# Binder variants against a bacterial ACT domain-containing protein

The target was an ACT domain-containing protein from bacteria.

Target sequence: MVFVKWESLNIYNYNLIASLHNEKGALAEFLTYLVKLNIDINSIELGKESNTYIKYCEIGFESKESDIQMLKNKIDKKIKVIQLIRTDDAYKN

Starting binder sequence: EERPEFDFDDFPFLSEEAEELIKSYLSYIQDGDGTVGYFRFEAPPGIDRSSRRYRRMILDFVEFIEEYLLSN

Structure prediction before any mutation:
Amino acid sequence: MVFVKWESLNIYNYNLIASLHNEKGALAEFLTYLVKLNIDINSIELGKESNTYIKYCEIGFESKESDIQMLKNKIDKKIKVIQLIRTDDAYKN
Amino acid sequence: EERPEFDFDDFPFLSEEAEELIKSYLSYIQDGDGTVGYFRFEAPPGIDRSSRRYRRMILDFVEFIEEYLLSN
């Protein structure tokens, strides 16, 4: 007897890379949105090239595996996601 | 990691807590002649990342970066 709800409840580290619009306020709008999603952000890395606003945003966060698809779907509506991957392959029980 | 040195008198909108966050946990890394730069923030050890306090710190960090970029 197996139900879909038996997916992992473990918390994993994820890394999101997103492409920001090269304009004033794009970073603030996006990170404010992420804060409203209540994800456990543990790191933020912002890439800048000369003569530009922040071009790339890399977010490290923790999430239950069961939540990640819903989070991805919400973020995809707001920003161009380049990559979303789980990064803690060393978490083994 | 490198820690940028900022004159926080230039950023009076920052709370004391936000200044501590930036001083302690924000770094800036440049490659080459400054063609590519990265701002990097890491959560303080032991902080409750789901708290309103932490969420406010993230928003203060973002506001600082936006204002810094407008000034430079």
């Amino acid at each position: 007897m197996v139900f879909v709800k038996w997916e992992s409840l473990n918390i994993y580290n994820y890394n999101l890379i997103a492409s920001l619009h090269n304009e004033k306020g794009a970073l603030a709008e996006f990170l404010t949105y992420l804060v409203k999603l209540n994800i456990d952000i543990n790191s933020i890395e912002l890439g800048k090239e000369s003569n530009t606003y922040i071009k790339y945003c890399e977010i490290g966060f923790e999430s239950k595996e069961s939540d990640i698809q819903m989070l991805k779907n919400k973020i995809d509506k707001k920003i161009k996601v380049i990559q979303l991957i789980r990064t803690d392959d060393a978490y083994k029980n | 990691e490198e820690r940028p040195e900022f004159d926080f008198d230039d950023f009076p909108f920052l709370s004391e807590e936000a200044e501590e966050l930036i001083k302690s946990y924000l770094s800036y890394i440049q490659d080459g002649d400054g063609t590519v730069g990265y701002f990097r923030f890491e959560a303080p050890p032991g902080i409750d990342r789901s708290s309103r306090r932490y969420r406010r710190m993230i928003l203060d960090f973002v506001e600082f970066i936006e204002e810094y970029l407008l000034s430079n």

All structures and binding effects described here were predicted by computation, not measured in a laboratory.

## Variant 1

Replacing the binder's Phe41 with Val, Glu42 with Leu and Arg55 with Glu had a clear predicted consequence: a large loss of binding. In the parent sequence, Phe41, on the second strand, lay against target Ile44 and hydrogen-bonded to it through the backbone. Glu42 only grazed the target, while Arg55, on the second helix, rested on target Val35. No reliable complex emerged, possibly because shorter side chains left those hydrophobic residues uncovered.

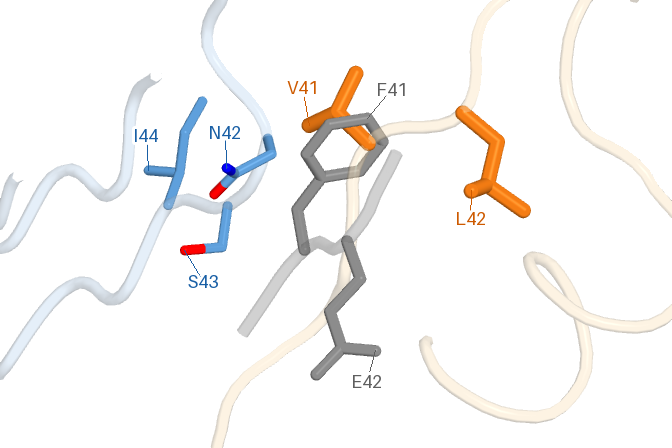
Phe41 to Val and Glu42 to Leu on the parent's pose near target Asn42, Ser43 and Ile44, with old side chains gray, new ones orange and target residues blue. The close-ups each come from a single predicted structure, whose polar contacts are dashed; some don't hold up in repeat predictions, and the text doesn't count them.

## Variant 2

Introducing Ile58 to Ala, Glu66 to Ser and Leu70 to Ala sharply lowered predicted binding. Along the binder's second helix, Ile58 had brushed target Val35 and Ile44, Glu66 had hydrogen-bonded to the backbone of target Ala28, and Leu70 had leaned on target Lys24. Shortening all three probably stripped away too much contact surface, and no convincing complex remained.

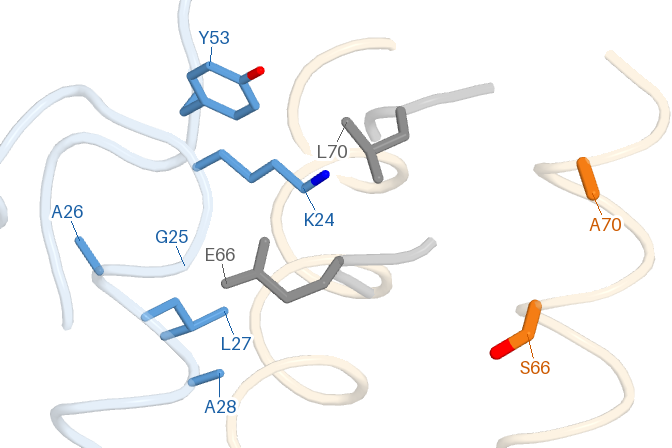
Glu66 to Ser and Leu70 to Ala on the parent's pose, beside target Lys24 through Ala28.

## Variant 3

Ile58 to Asp greatly weakened predicted binding, leaving no dependable docking. The binder's Ile58 had made only light contact, but with nonpolar neighbors, target Val35 and Ile44. Burying a carboxylate there would cost it its water, and aspartate also favors helices poorly, so either effect could explain the result.

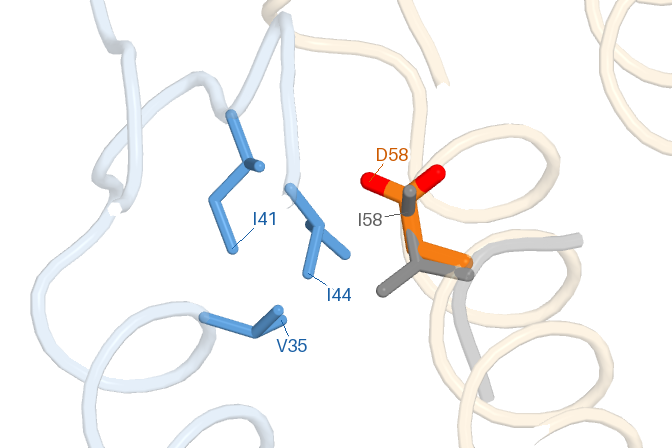
Ile58 to Asp near target Val35, Ile41 and Ile44.

## Variant 4

From what the model said, Val36 to Leu, Arg49 to Met and Ser50 to Leu together likely diminished binding severely. Of these binder loop residues, Val36 had skimmed target Lys48 and Ser50 had no lasting partner. Arg49, however, had lain against target Asp40 and Asn42 and formed a salt bridge with target Glu62. Its lost charge was a plausible, though unisolated, reason the binder found no clear placement.

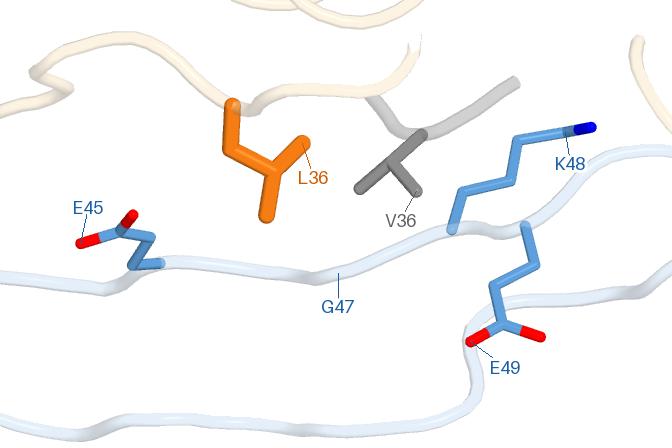
Val36 to Leu on the parent's pose, near target Glu45, Gly47, Lys48 and Glu49.

## Variant 5

Phe39 to Leu with Ser71 to Ala amounted to a major downgrade in predicted binding. The binder's Phe39 had paired with target Leu46 through the backbone, which leucine could also do, and Ser71 had no persistent target contact. These contacts did not explain why the modelled complex became unreliable.

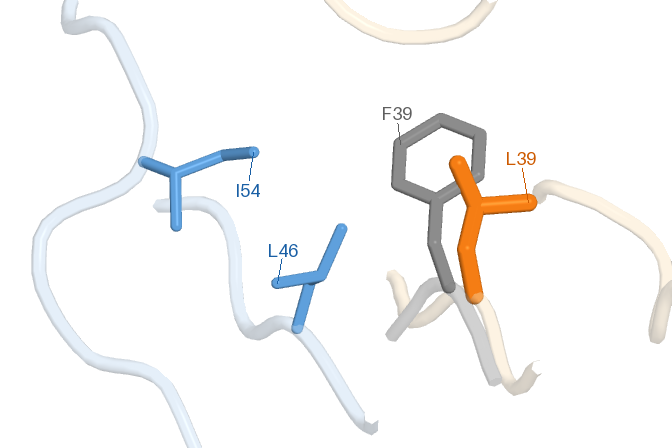
Phe39 to Leu near target Leu46 and Ile54.

## Variant 6

For Arg49 to Leu, the computed result was a large loss of binding, with no trustworthy complex. Leucine could neither keep the binder's salt bridge to target Glu62 nor complement nearby target Asp40. Made alone, this replacement suggested that the acidic patch needed a long, positively charged partner.

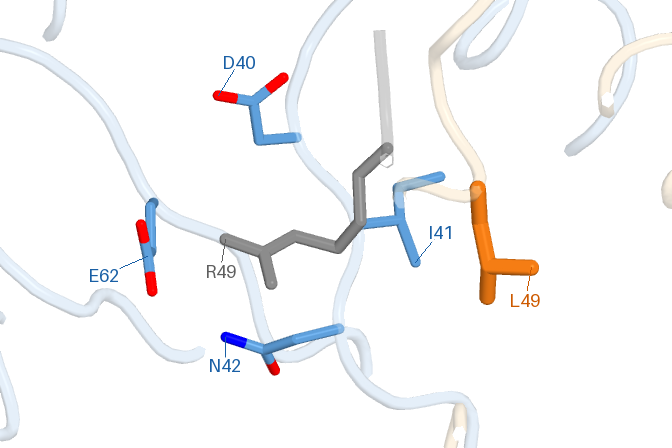
Arg49 to Leu on the parent's pose, near target Asp40, Asn42 and Glu62.

## Variant 7

Introducing Tyr38 to Ala, Phe39 to Leu and Ile58 to Met raised predicted binding, and this variant became the parent sequence. Where the binder's Ile58 had only skirted the target, Met58 nestled against target Leu31, Ile41 and Ile44, as suited a long, flexible, nonpolar side chain. Ala38 kept tyrosine's contact with target Glu45 but not with Gly47, and Leu39 preserved the backbone bond to target Leu46.

Elsewhere, binder Arg40 gained a hydrogen bond to target Ser43 and a salt bridge to Glu45. Binder Leu59 settled against target Leu31, while binder Glu66 lost its bond to target Ala28. Fuller hydrophobic packing may have helped, but no replacement could take sole credit.

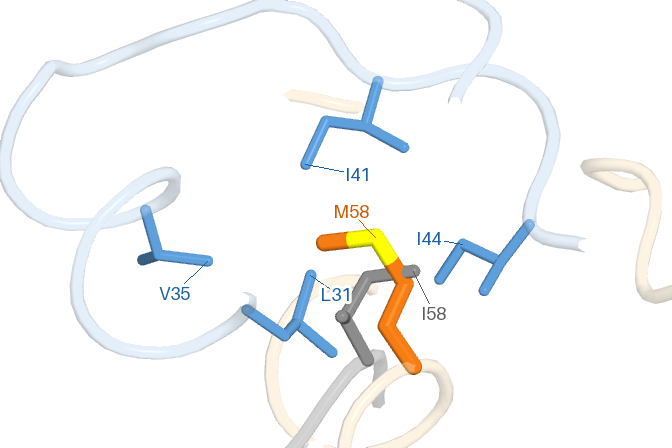
Ile58 to Met among target Leu31, Val35, Ile41 and Ile44.

## Variant 8

Arg40 to His, Phe41 to Thr and Leu59 to Asp drastically weakened predicted binding, and no credible complex formed. Histidine was poorly suited to keeping the binder's salt bridge with target Glu45. Threonine offered target Ile44 less nonpolar cover, and aspartate put a charge where leucine had met target Leu31. Any of these mismatches could have contributed.

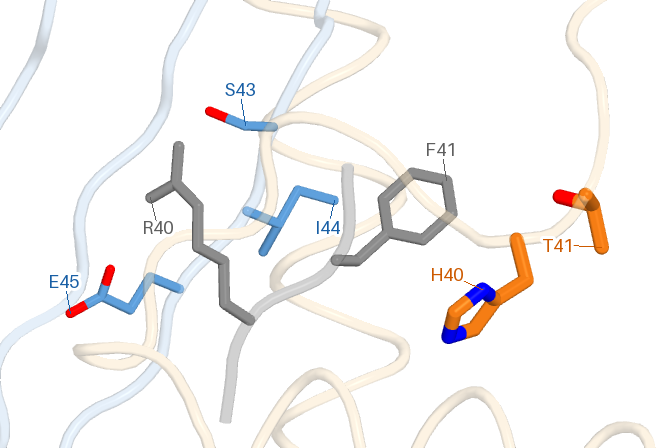
Arg40 to His and Phe41 to Thr on the parent's pose, beside target Ser43, Ile44 and Glu45.

## Variant 9

According to the model, Glu66 to Asp with Leu69 to Asp likely reduced binding steeply, leaving the docking uncertain. In the parent sequence, Glu66 now hydrogen-bonded to the backbone of target Gly25, Ala26 and Leu27 and formed a salt bridge with target Lys55. Aspartate kept the charge but may have lacked the reach. The other aspartate removed a nonpolar side chain from target Leu46, Gly47 and Lys48.

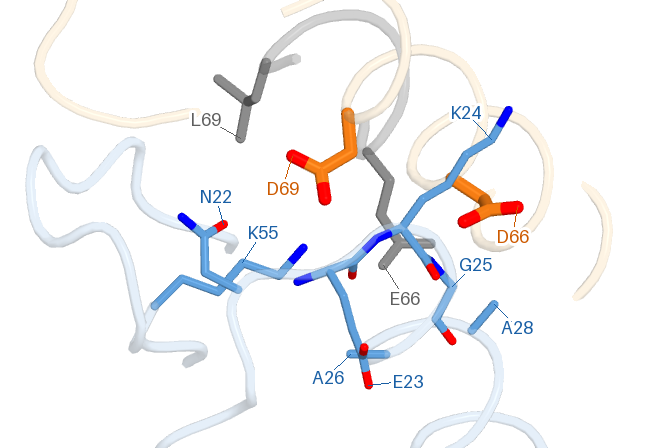
Glu66 to Asp and Leu69 to Asp on the parent's pose, near target Lys24, Gly25, Ala26 and Lys55.

## Variant 10

Ala43 to Ser with Tyr54 to Val was a steep downgrade in predicted binding, with no well-defined complex. The binder's Ala43, just past the second strand, had sat against target Asn42 and bonded to its backbone. Tyr54 had hydrogen-bonded to the backbone of target Ile41, a link that valine's short, nonpolar side chain could not supply. The serine's share of the effect was unclear.

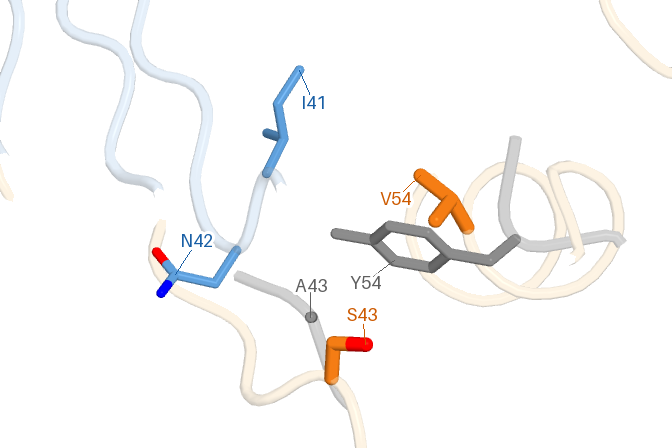
Ala43 to Ser and Tyr54 to Val on the parent's pose, near target Ile41 and Asn42.

## Variant 11

The predicted consequence of Glu66 to Ser with Leu70 to Gly was a heavy loss of binding. Serine lacked the length and charge with which Glu66 had engaged the backbone of target Gly25 through Leu27, as well as Lys55. Glycine removed the side chain resting on target Lys24 and may have loosened the helix end. The model could no longer place the binder reliably.

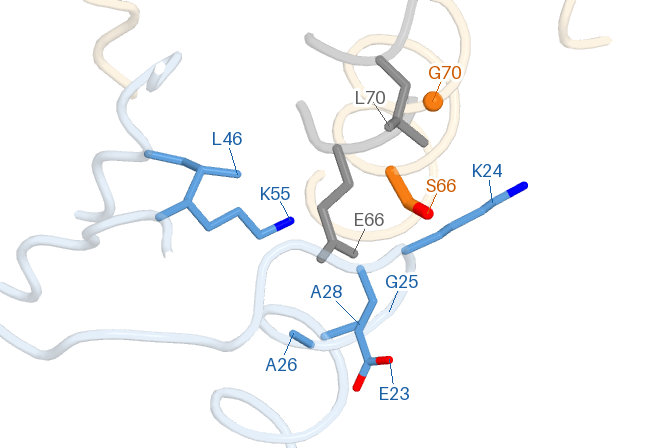
Glu66 to Ser and Leu70 to Gly on the parent's pose, near target Lys24, Gly25, Ala26 and Lys55.

## Variant 12

Introducing Leu39 to Thr, Arg49 to Gln and Glu66 to Lys lowered predicted binding dramatically. Glutamine gave up the salt bridges that binder Arg49 now made with target Asp40 and Glu62, and lysine brought a like charge toward target Lys55. Threonine could in principle have kept the backbone bond to target Leu46, so the charge changes seemed likelier reasons that no firm docking appeared.

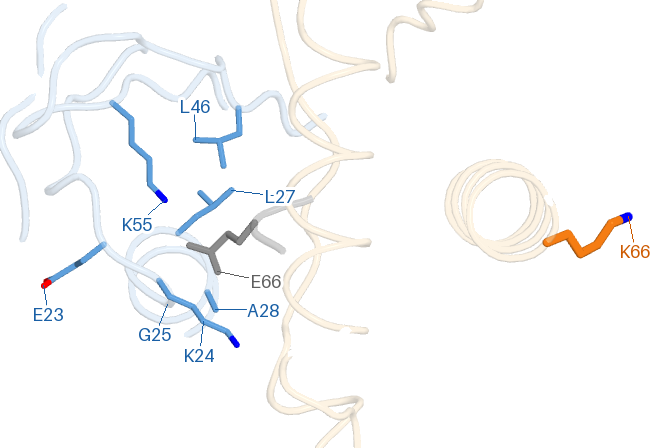
Glu66 to Lys on the parent's pose, near target Gly25, Leu27 and Lys55.

## Variant 13

Ile29 to Met, Leu39 to Ile and Arg49 to Asn together weakened predicted binding greatly, with no secure placement. Ile29, on the binder's first strand, had touched target Glu45, and Leu39 had paired with target Leu46. Both stayed nonpolar, whereas short, neutral asparagine could not form salt bridges with target Asp40 and Glu62. This fitted the earlier losses on removing Arg49.

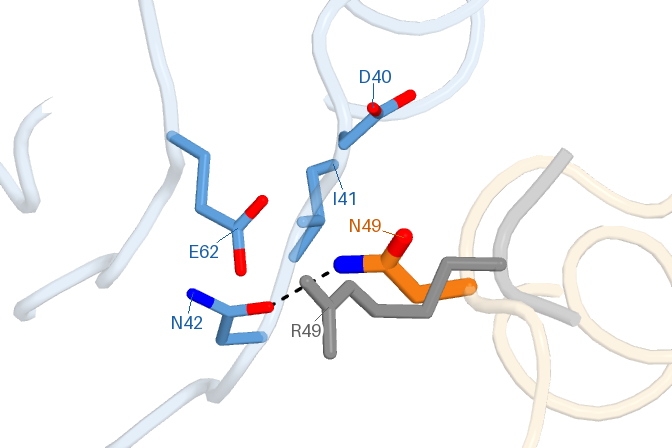
Arg49 to Asn near target Asp40, Asn42 and Glu62.

## Variant 14

From the model's output, Leu39 to His with Leu59 to Phe likely diminished binding by a wide margin. Histidine added polarity at the binder position paired with target Leu46, and phenylalanine may have been too bulky where leucine had fitted against target Leu31. Without a reliable complex, neither explanation could be checked.

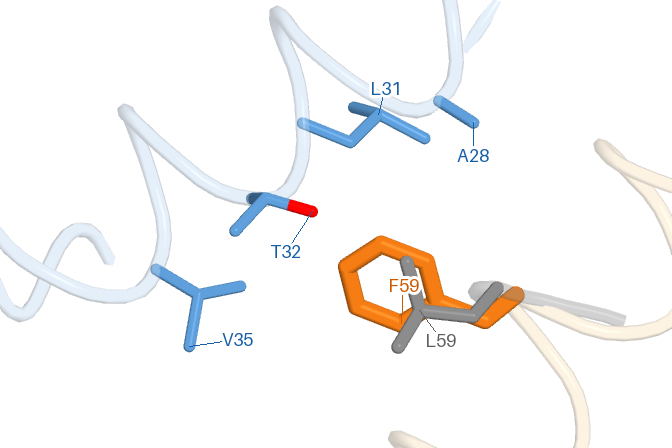
Leu59 to Phe near target Ala28, Leu31, Thr32 and Val35.

## Variant 15

Glu42 to Thr with Glu67 to Asp was an upgrade to predicted binding, and both replacements entered the parent sequence. Binder Thr42, like the glutamate, only brushed target Asn42 and Ser43, and Asp67 retained the salt bridge to target Lys24. Binder Arg40 even lost its hydrogen bond to target Ser43, so the contacts did not explain the gain. Threonine's preference for strands may have played a part.

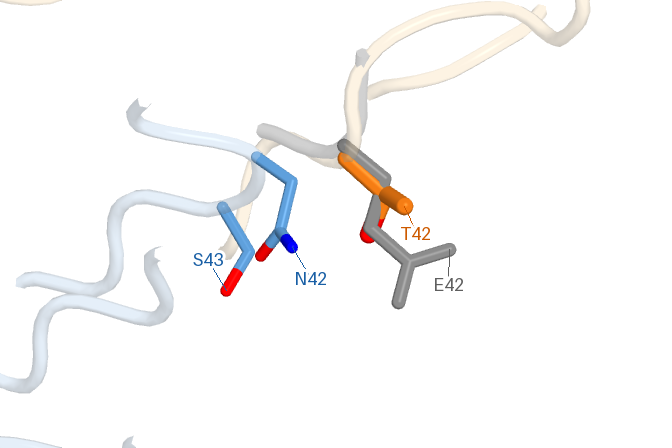
Glu42 to Thr beside target Asn42 and Ser43.

## Variant 16

For Leu39 to Phe, the computed outcome was a loss of binding, though the complex held together. Restoring the binder's original residue left the backbone bond to target Leu46 intact, so the contacts offered no explanation. Leucine was favored in this background, perhaps through a better fit, although it had accompanied a large predicted loss in variant 5.

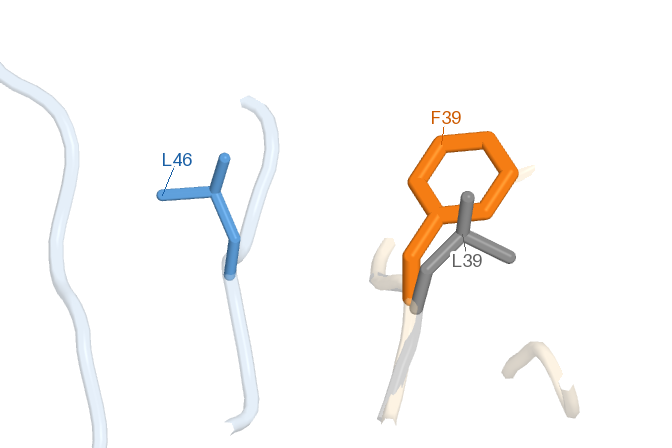
Leu39 to Phe beside target Leu46.

## Variant 17

Introducing Ala43 to Gln lowered predicted binding sharply, and the docking became unreliable. The binder's alanine had sat close against target Asn42, with their backbones hydrogen-bonded. A longer, polar side chain may have crowded this junction or distorted the loop.

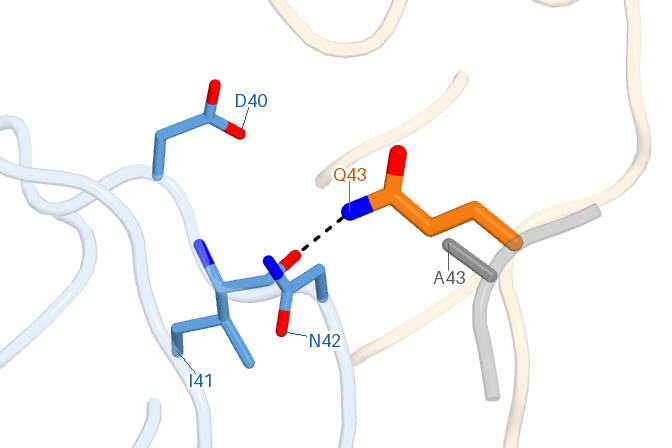
Ala43 to Gln near target Asp40, Ile41 and Asn42.

## Variant 18

Gly37 to Ile strengthened predicted binding and was carried into the parent sequence. Both residues made the same backbone bond with target Lys48, and no new contact appeared. Glycine is flexible, whereas branched isoleucine favors an extended backbone, so the replacement may have steadied the binder's second strand for pairing.

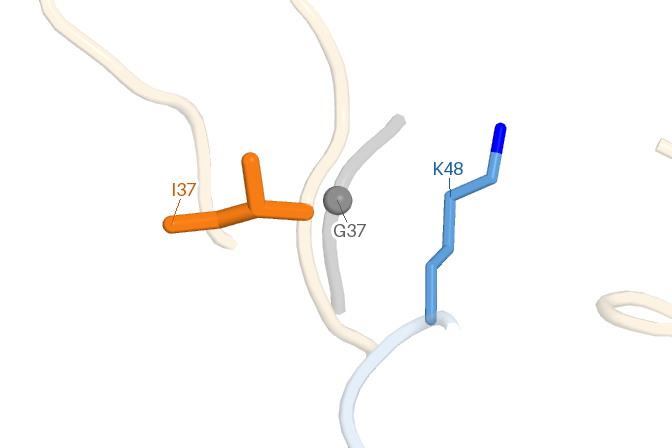
Gly37 to Ile beside target Lys48.

## Variant 19

By the model's account, Ile29 to Arg, Glu66 to Asn and Leu69 to Met likely diminished binding greatly. Binder Arg29 turned a slight contact with target Glu45 into a salt bridge, and Met69 kept leucine's contacts with target Leu46 and Lys48. Asn66, however, merely grazed target Gly25 and Leu27, losing glutamate's backbone bonds and its salt bridge to target Lys55. Binder Val62 also lost contact with target Ile44. These losses apparently outweighed the new charge pair.

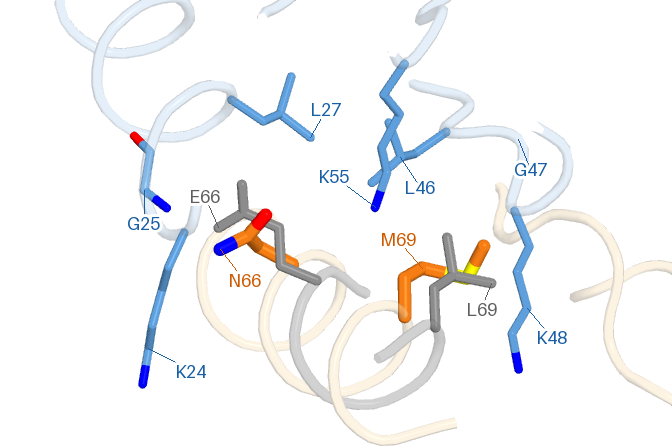
Glu66 to Asn and Leu69 to Met near target Gly25, Leu27, Leu46, Lys48 and Lys55.

## The resulting design

Variant 18 was the best overall, with a confidently modelled interface and far better predicted binding than the starting binder. It carried Gly37 to Ile, Tyr38 to Ala, Phe39 to Leu, Glu42 to Thr, Ile58 to Met and Glu67 to Asp.

Final binder sequence: EERPEFDFDDFPFLSEEAEELIKSYLSYIQDGDGTVIALRFTAPPGIDRSSRRYRRMMLDFVEFIEDYLLSN

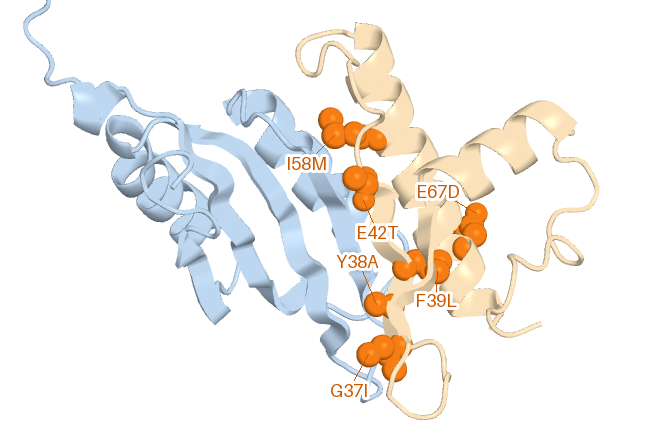
The final complex, with the target pale blue, the binder pale orange and side chains that differ from the start as orange spheres.

## What the predictions favored for this target

The predictions favored a strand that paired binder positions 37, 39, 41 and 43 with the backbone of target Lys48, Leu46, Ile44 and Asn42. Isoleucine was preferred to glycine at 37, leucine to phenylalanine at 39, and small alanine to glutamine at 43. Phe41 covered target Ile44.

Beside that strand, they favored nonpolar helix residues, with binder Met58, Leu59, Val62, Ile65 and Leu69 covering target Leu27, Leu31, Ile41, Ile44 and Leu46. Around this core, binder Arg49 met target Asp40 and Glu62, binder Arg40 met target Glu45, and binder Tyr54 bonded to the backbone of target Ile41. Binder Glu66 reached both the backbone of target Gly25 through Leu27 and target Lys55, while binder Asp67 and Leu70 engaged target Lys24.

The clearest changes to avoid were removing the binder's Arg49, placing an acid at 58 and putting a long side chain at 43. Every variant that replaced Glu66 or trimmed Phe41 also fared much worse in the predictions, although those replacements were never tested alone.